Mutating a minibinder against a DUF458 domain-containing protein

The surface this binder covers is mostly β-sheet, with neighbouring loops and a stretch near the C-terminus. It belongs to a DUF458 domain-containing protein from unclassified Caudoviricetes, and the 63-residue minibinder meets it with two strands and a helix.

Target sequence: MLRTAVLEEVRAYLGTVSEESRVYIGCDSSRHKDRDGNWMANYTTAIVVHNIDENGLGHGCRVFCDTHKLQDYDQRHDRPAMRMMQEAYHAVEAYQQLEDELIMREVEVHLDVNADPKHGSNCAMSMTMGYVRGVTGRDVMIKPDAFAASYAADHAVRGKFRVLQ

Starting binder: MDRRLKLEFEIRDPDFPLTIEIEYDIENGTATVEVDSDDGPLDDKLAVWLVFFVPSLIQELLQ

Backbone model:
Amino acid sequence: MLRTAVLEEVRAYLGTVSEESRVYIGCDSSRHKDRDGNWMANYTTAIVVHNIDENGLGHGCRVFCDTHKLQDYDQRHDRPAMRMMQEAYHAVEAYQQLEDELIMREVEVHLDVNADPKHGSNCAMSMTMGYVRGVTGRDVMIKPDAFAASYAADHAVRGKFRVLQ
Amino acid sequence: MDRRLKLEFEIRDPDFPLTIEIEYDIENGTATVEVDSDDGPLDDKLAVWLVFFVPSLIQELLQ
């Protein structure tokens, strides 16, 4: 679930933009071992608001993120199905927390699925998409392979970095 | 103390020069992203890219 402070920021921002604005909800995760050898997973939920005015003119995006750390009891490195389902749970929970604010808006839920089709993960992916679709009633999208590289190639993205106080 | 990082990404598309600014709050694990353009409506593909990219970037910063 989104922390109350994050939720309040999202609600406040949604109150400042038109109902033509679109909302994208996703969750991503990564695993690491702590010092004791226990697997830990970080789950970052993102809410993207594409600010679109009443004339259909886009005014940029605002992204809100919240991260939760959980102990990952799945000892097998090659079992991403449990993390995919947990990512879906986080996205659905965030949607449900914001449902009153989202009722008149277009919403998409985006799942970051890197399932290997050779190992039957297509069934777990289909069940996860069905779960999200069934609970939210919203369009569910899967991240395409090489999406970030294709977007970067199309738009020549580069970054700079500096510390704020 | 330094609780926030500012990351800037420049899109060098000559038709849509954009700056993406990310402010990340290290202590709370939260981020705010602003995308500016004077060139008109932003592509929905940018919003889709952000929904995948920003969480991935935050995961790297937590490492």

All structures and binding changes here come from a computational model's assessment of each variant, not from measurement. Each round mutates the template, meaning the best design so far. Residues belong to the binder unless marked as the target's.

Q: How does P41T/Q59T rate as a change to binding?

A: Neutral, the model predicts, so the template stays. T41 gives up the proline's contact with target L57. Q59 hydrogen-bonds to target D28, S30, N42 and T44; the shorter threonine loses much of this but still touches target S29, S30 and T44, which may suffice.

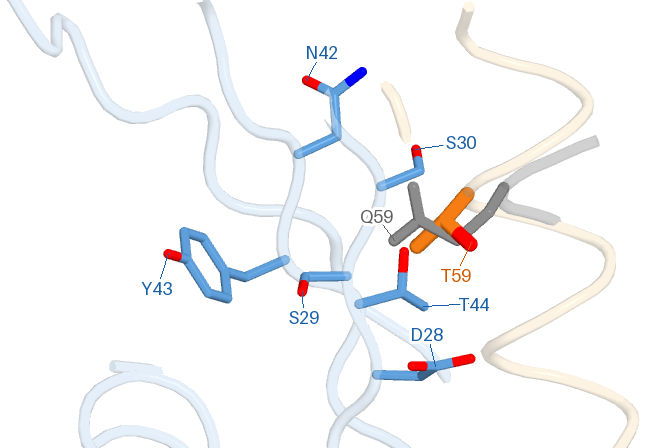
Q59T beside target D28, S30, N42 and T44, with the old side chain gray, the new one orange and target residues blue. Each close-up shows one of several predicted models, with close polar atoms joined by dashes; the discussion ignores those that don't recur across predictions.

Q: Would E34V/D44S bind less well than the template?

A: Yes, far less well in the prediction, with no reliable placement. In the template, E34 forms a salt bridge with target R62, while D44 pairs with target R22 and hydrogen-bonds to target Y24 and H50. Losing either carboxylate could be responsible.

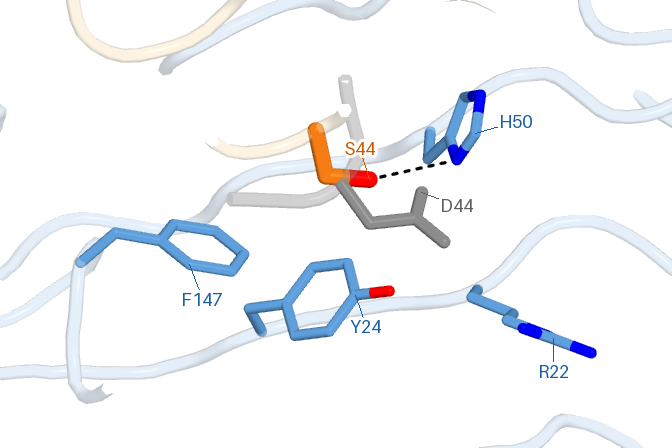
D44S with target R22, Y24 and H50.

Q: Does E23V/L50Q raise binding?

A: It doesn't; predicted binding falls sharply, and the binder's position becomes uncertain. E23 rests against target L164, and L50 against target C61 and V63. Burying a polar amide on that nonpolar patch is a plausible cost, though it is not tested alone.

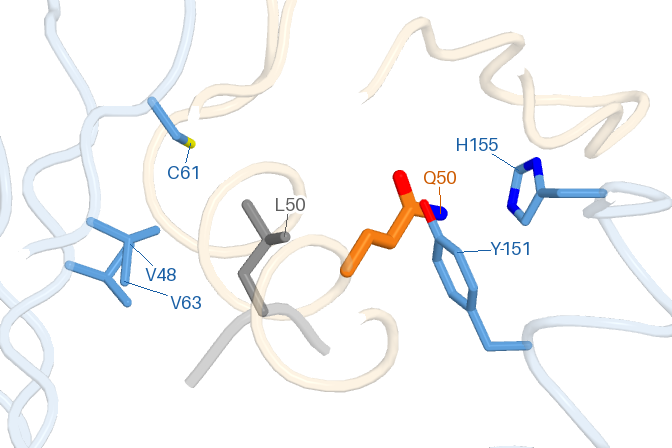
L50Q near target V48, C61 and V63.

Q: What is the effect of E8L/D43Y on affinity?

A: Computed affinity drops steeply, and no dependable complex emerges. E8 pairs its backbone with target K160 and its charge with target R162; leucine cannot keep that salt bridge. D43 only grazes target H50, but a bulky ring might disturb its loop.

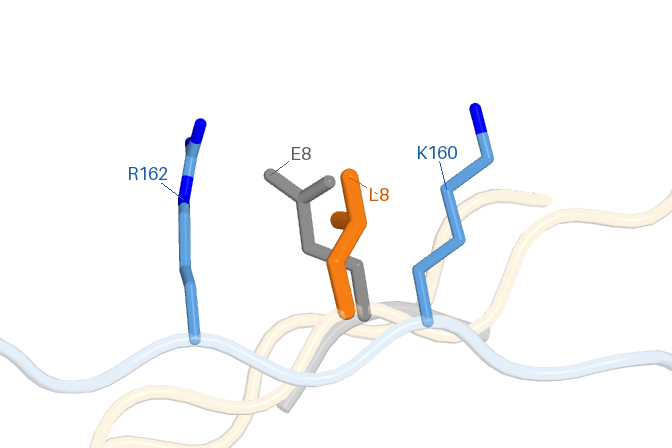
E8L beside target K160 and R162.

Q: Does E23M/E34R make this a weaker binder?

A: No, predicted binding is about the same, and the template is kept. M23 leaves target L164, and R34 puts a like charge beside target R62. That salt bridge therefore looks dispensable, making D44S the likelier culprit in E34V/D44S.

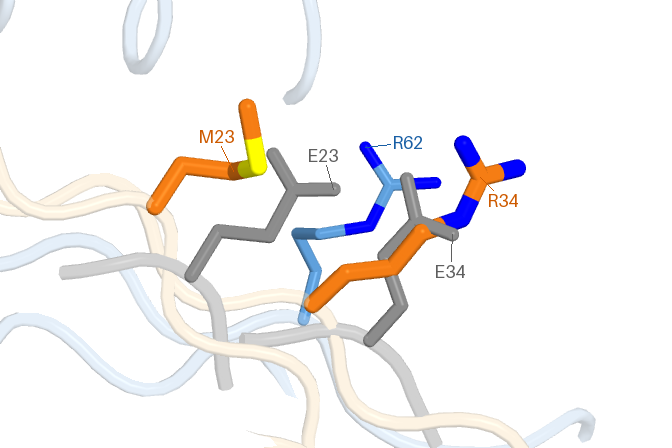
E34R and E23M, shown with target R62.

Q: How does F9V/R12D rate as a modification?

A: Beneficial, by prediction, and it becomes the template. V9 loses the ring's contacts with target R158 and G159, and D12 loses backbone bonds to target H155 and A156. Lost contacts do not explain a gain, although removing R12 from beside target R158 may relieve repulsion.

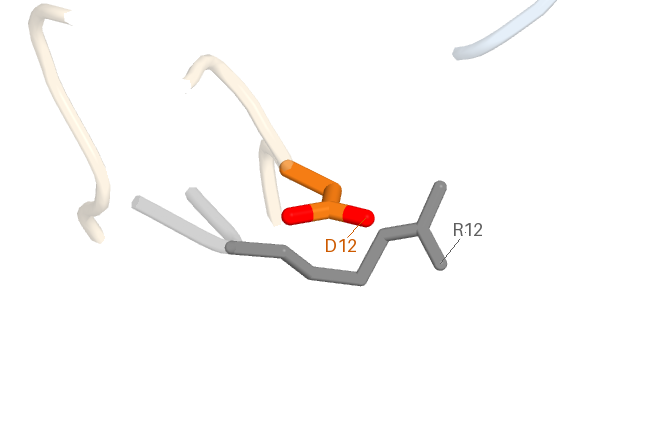
The R12D mutation on the binder.

Q: Would E8R/E60Y bind less well than this template?

A: Yes, it is expected to bind less well. E8, now only brushing target R162, becomes an arginine lying against target L164. Position 60 makes no lasting contact either way. Contacts gained elsewhere, including a salt bridge from E10 to target R162, leave the decline unexplained.

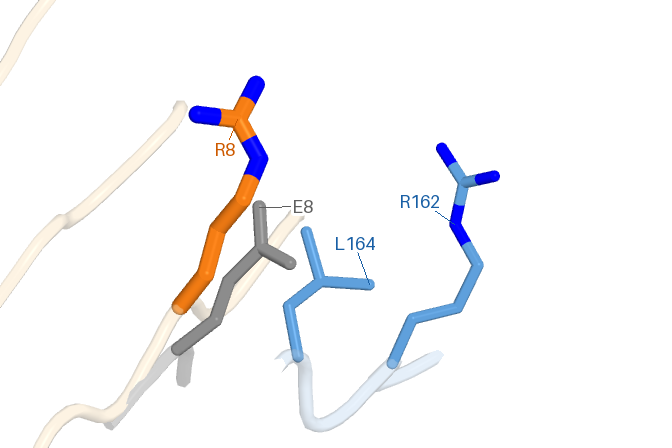
E8R with target R162 and L164.

Q: Does V33P/L57H improve binding?

A: No, modelled binding is much lower, with no trustworthy pose. V33 shares a backbone hydrogen bond with target V63. Proline lacks an amide hydrogen and suits strands poorly, so it may break that pairing. L57 has no stable target contact but could matter to the binder's fold.

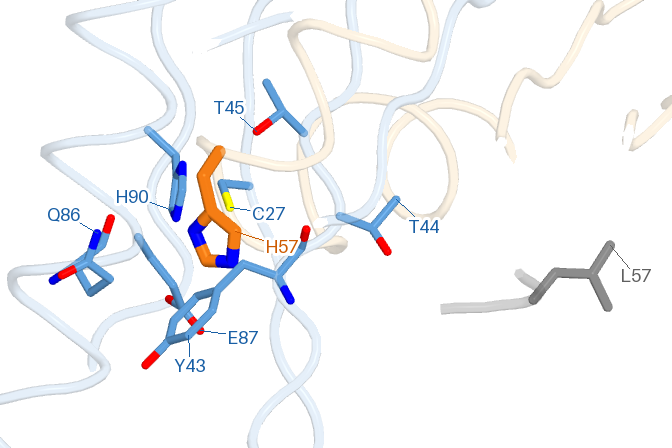
L57H, with target Y43, T44 and T45 among the residues drawn.

Q: What does S56N/L57H do to affinity?

A: Predicted affinity decreases greatly, and the docking is unresolved. S56 scarcely reaches target D28 and L57 has no regular partner on the target, so contacts explain little. L57H recurs here, hinting at damage to the binder's own packing.

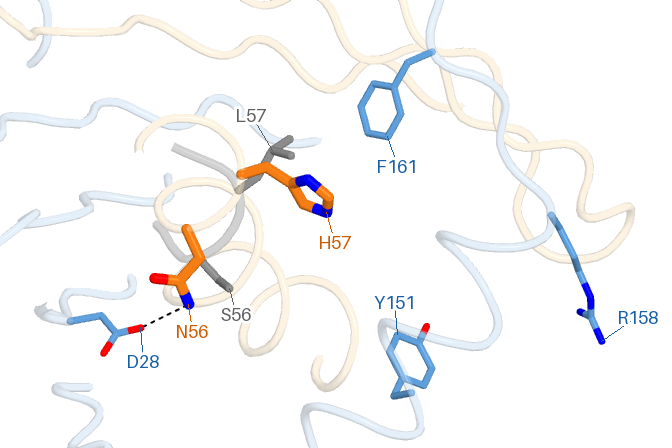
S56N and L57H with target D28, Y151, R158 and F161.

Q: Does V33Q/E34D/L57D weaken the binder?

A: Yes, it is predicted to be far weaker and cannot be placed with confidence. Glutamine replaces a valine nestled against target V63, aspartate shortens the acid paired with target R62, and L57 again turns polar. The lost hydrophobic side chains are plausible causes.

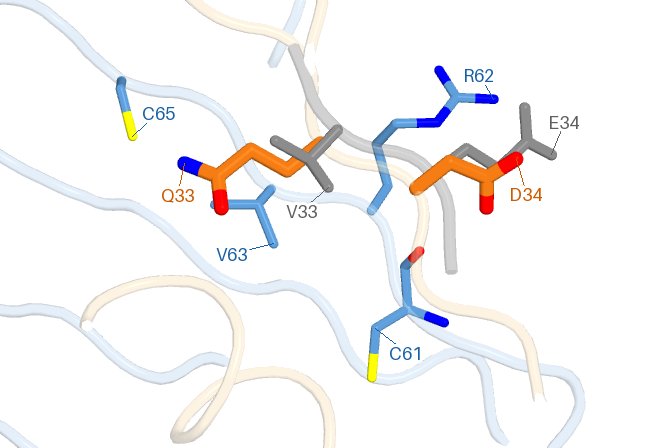
V33Q and E34D along target C61, R62, V63 and C65.

Q: How should L50K/L62D be rated?

A: Very harmful, the model suggests, with no clear binding mode. L50 sits against target V48, C61 and V63, and L62 against target T67. Both become charged. As with L50Q, a polar group may be poorly tolerated on the nonpolar patch.

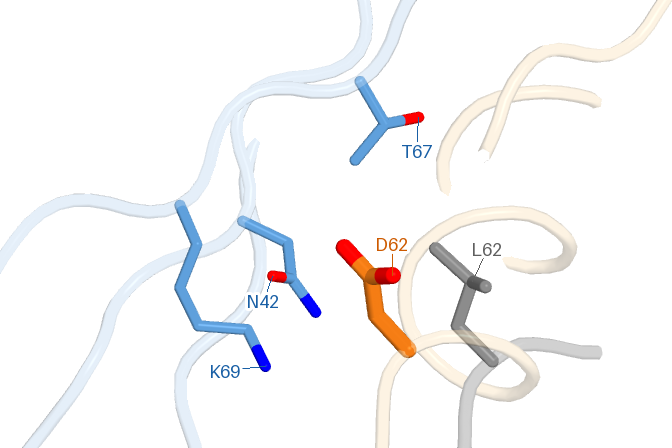
L62D near target N42, T67 and K69.

Q: Would V35A/D43F/F53E bind less well than the template?

A: Yes, much less well as computed, and its pose is unreliable. V35 pairs its backbone with target C61, D43 skims target H50, and F53 holds no steady contact. Alanine could keep the backbone bond, so the harm may lie in the binder's fold.

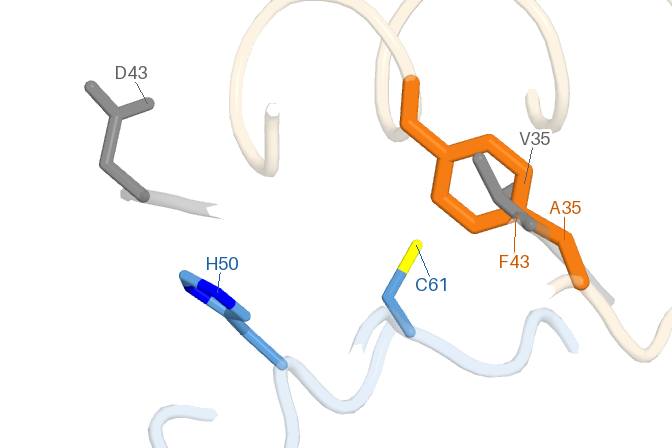
V35A and D43F with target H50 and C61.

Q: Does W49F/L57V/I58V raise binding?

A: It doesn't; predicted binding is flat, and the template stands. F49 retains target F147 and adds target Y151, V58 retains target T44 and C65, and position 57 still has no steady contact. Preserving hydrophobic character probably makes these swaps tolerable.

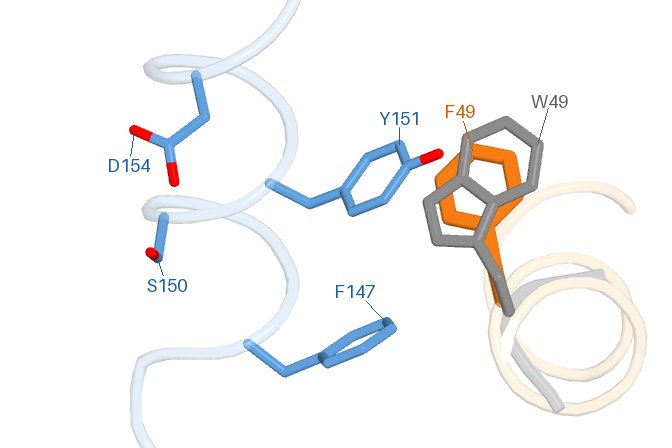
W49F beside target F147 and Y151.

Q: How does W49N/V54F/S56F affect affinity?

A: Expected affinity falls a long way, leaving no convincing complex. W49 lies on target F147, V54 on target V63, and S56 just reaches target D28. Loss of the aromatic contact or crowding by the new rings could each contribute.

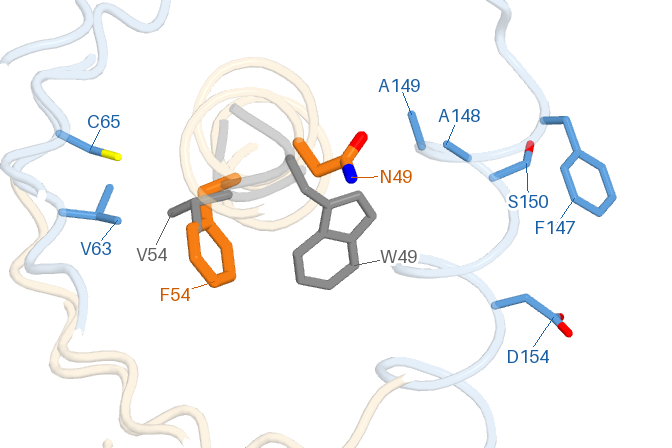
W49N and V54F with target V63, C65 and F147.

Q: Is D36N/P55N a weaker binder?

A: Yes, much weaker in the model, with its placement in doubt. D36 hardly meets target H59, whereas P55 fits against target T44 and A46. That spot may prefer a compact nonpolar ring to an amide.

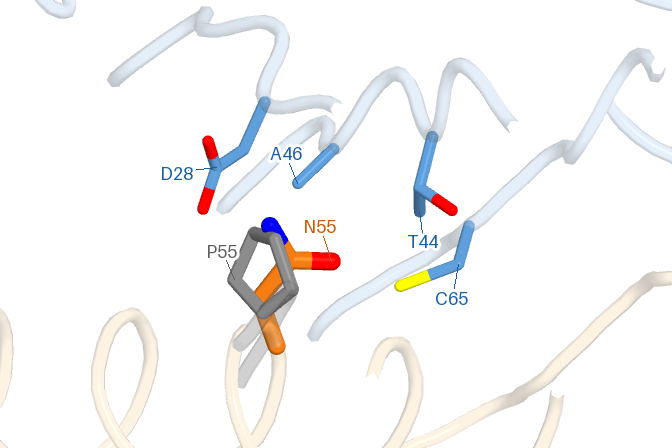
P55N near target T44 and A46.

Q: How does P55A/I58D rate?

A: Strongly harmful, by prediction, with no secure pose. Alanine removes the ring that meets target T44 and A46, and aspartate puts a charge where I58 covers target T44 and C65. Since valine is tolerated at 58, polarity may matter more there than size, though P55A could also be responsible.

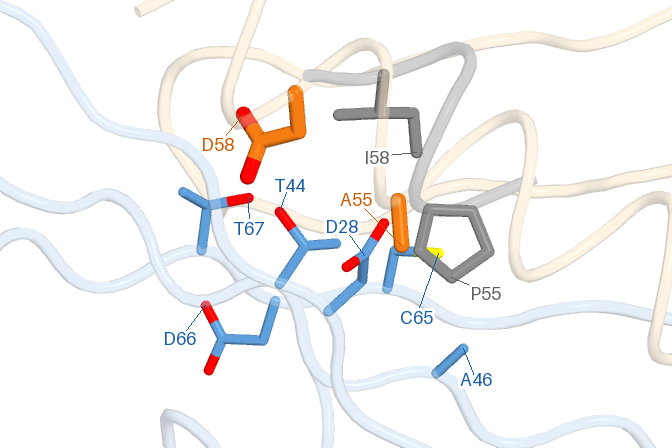
I58D and P55A with target T44, A46 and C65.

Q: Would E10R/L42V/V54A bind less well?

A: Yes, modelled binding is lower, and the new contacts are uncertain. E10 lightly touches target V157. L42 lies against target G60 and hydrogen-bonds through its backbone to target H50, while V54 meets target V63. Trimming both hydrophobic side chains may loosen the fit.

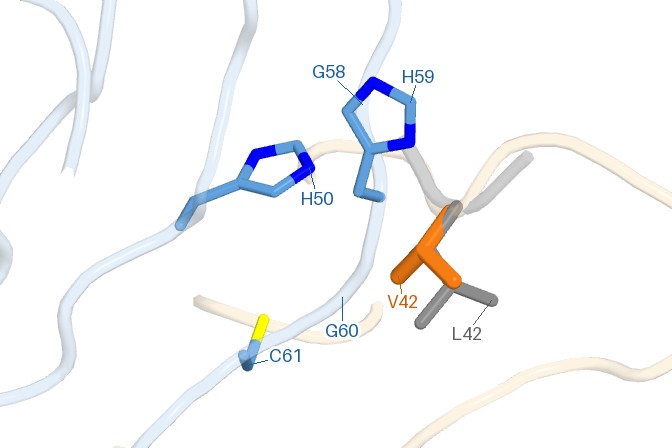
L42V beside target H50, G58 and G60.

Q: Does T32I/E34D/L50A raise binding?

A: It does in the prediction, and all three mutations enter the template. I32 keeps target F64 and adds target E9 and R62, D34 preserves the salt bridge to target R62, and L42 gains a backbone bond to target G58. A50 keeps only target V48, so a small nonpolar residue seems acceptable there. Isoleucine's broader packing may help, but its effect is not isolated.

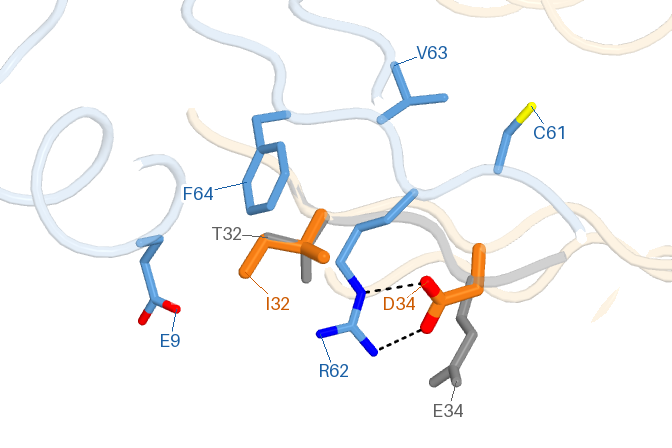
T32I and E34D with target E9, R62 and F64.

Q: What is the effect of D13N/F52Y on affinity?

A: Predicted affinity increases, and both mutations are kept. N13 lets go of target H155. Y52 keeps the ring's contacts with target H110, D112 and K143, adds target F147, and hydrogen-bonds to target H110 and the backbone of target K143. A hydroxyl plausibly suits this partly polar pocket, though D13N may contribute.

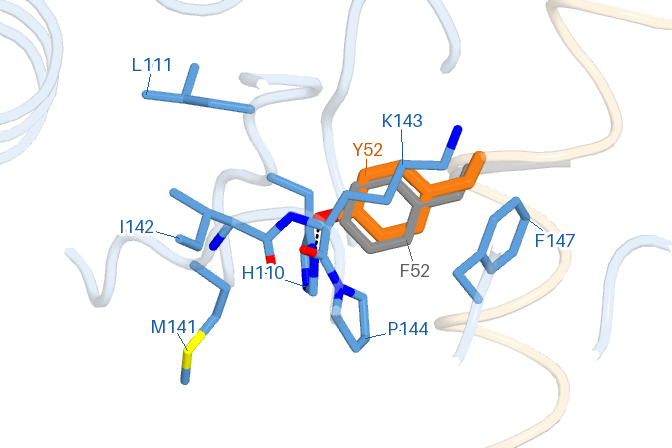
F52Y among target H110, K143 and F147.

The best design carries F9V/R12D/D13N/T32I/E34D/L50A/F52Y. It is predicted to bind far better than the start, with a confidently modelled interface.

Final binder: MDRRLKLEVEIDNPDFPLTIEIEYDIENGTAIVDVDSDDGPLDDKLAVWAVYFVPSLIQELLQ

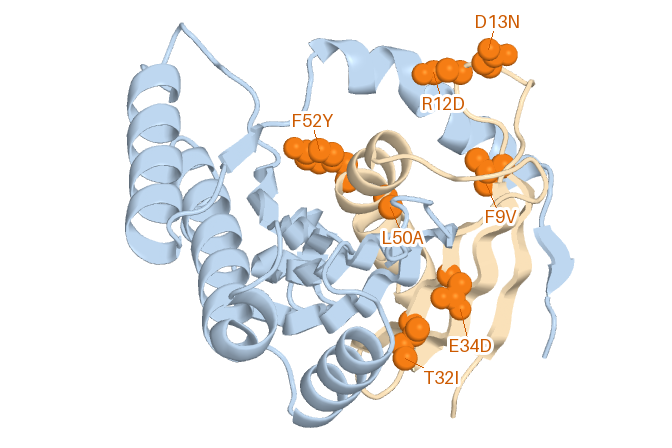
The final complex, with the target pale blue, the binder pale orange and side chains that differ from the start as orange spheres.

The predictions favor a binder that pairs backbones with the target in two places: residues 29 to 35 along target C61 to T67, and residues 4 to 8 along target K160 to L164. The best design has β-branched hydrophobic residues at 32, 33 and 35, while the acid at 34 appears optional.

On the helix, they favor nonpolar side chains at 50, 51, 54, 55 and 58 against the target's sheet, with alanine sufficient at 50 and proline retained at 55. Polar groups belong where the target offers partners: aspartate at 44 for target R22, Y24 and H50, and tyrosine at 52 for target H110 and K143. Glutamine or threonine can serve at 59.

Because mutations come in groups, the warnings are inferences. The predictions disfavor proline or glutamine at 33, polar residues at 50, 55, 57 or 58, aromatic rings at 43, and loss of the acids at 8 and 44.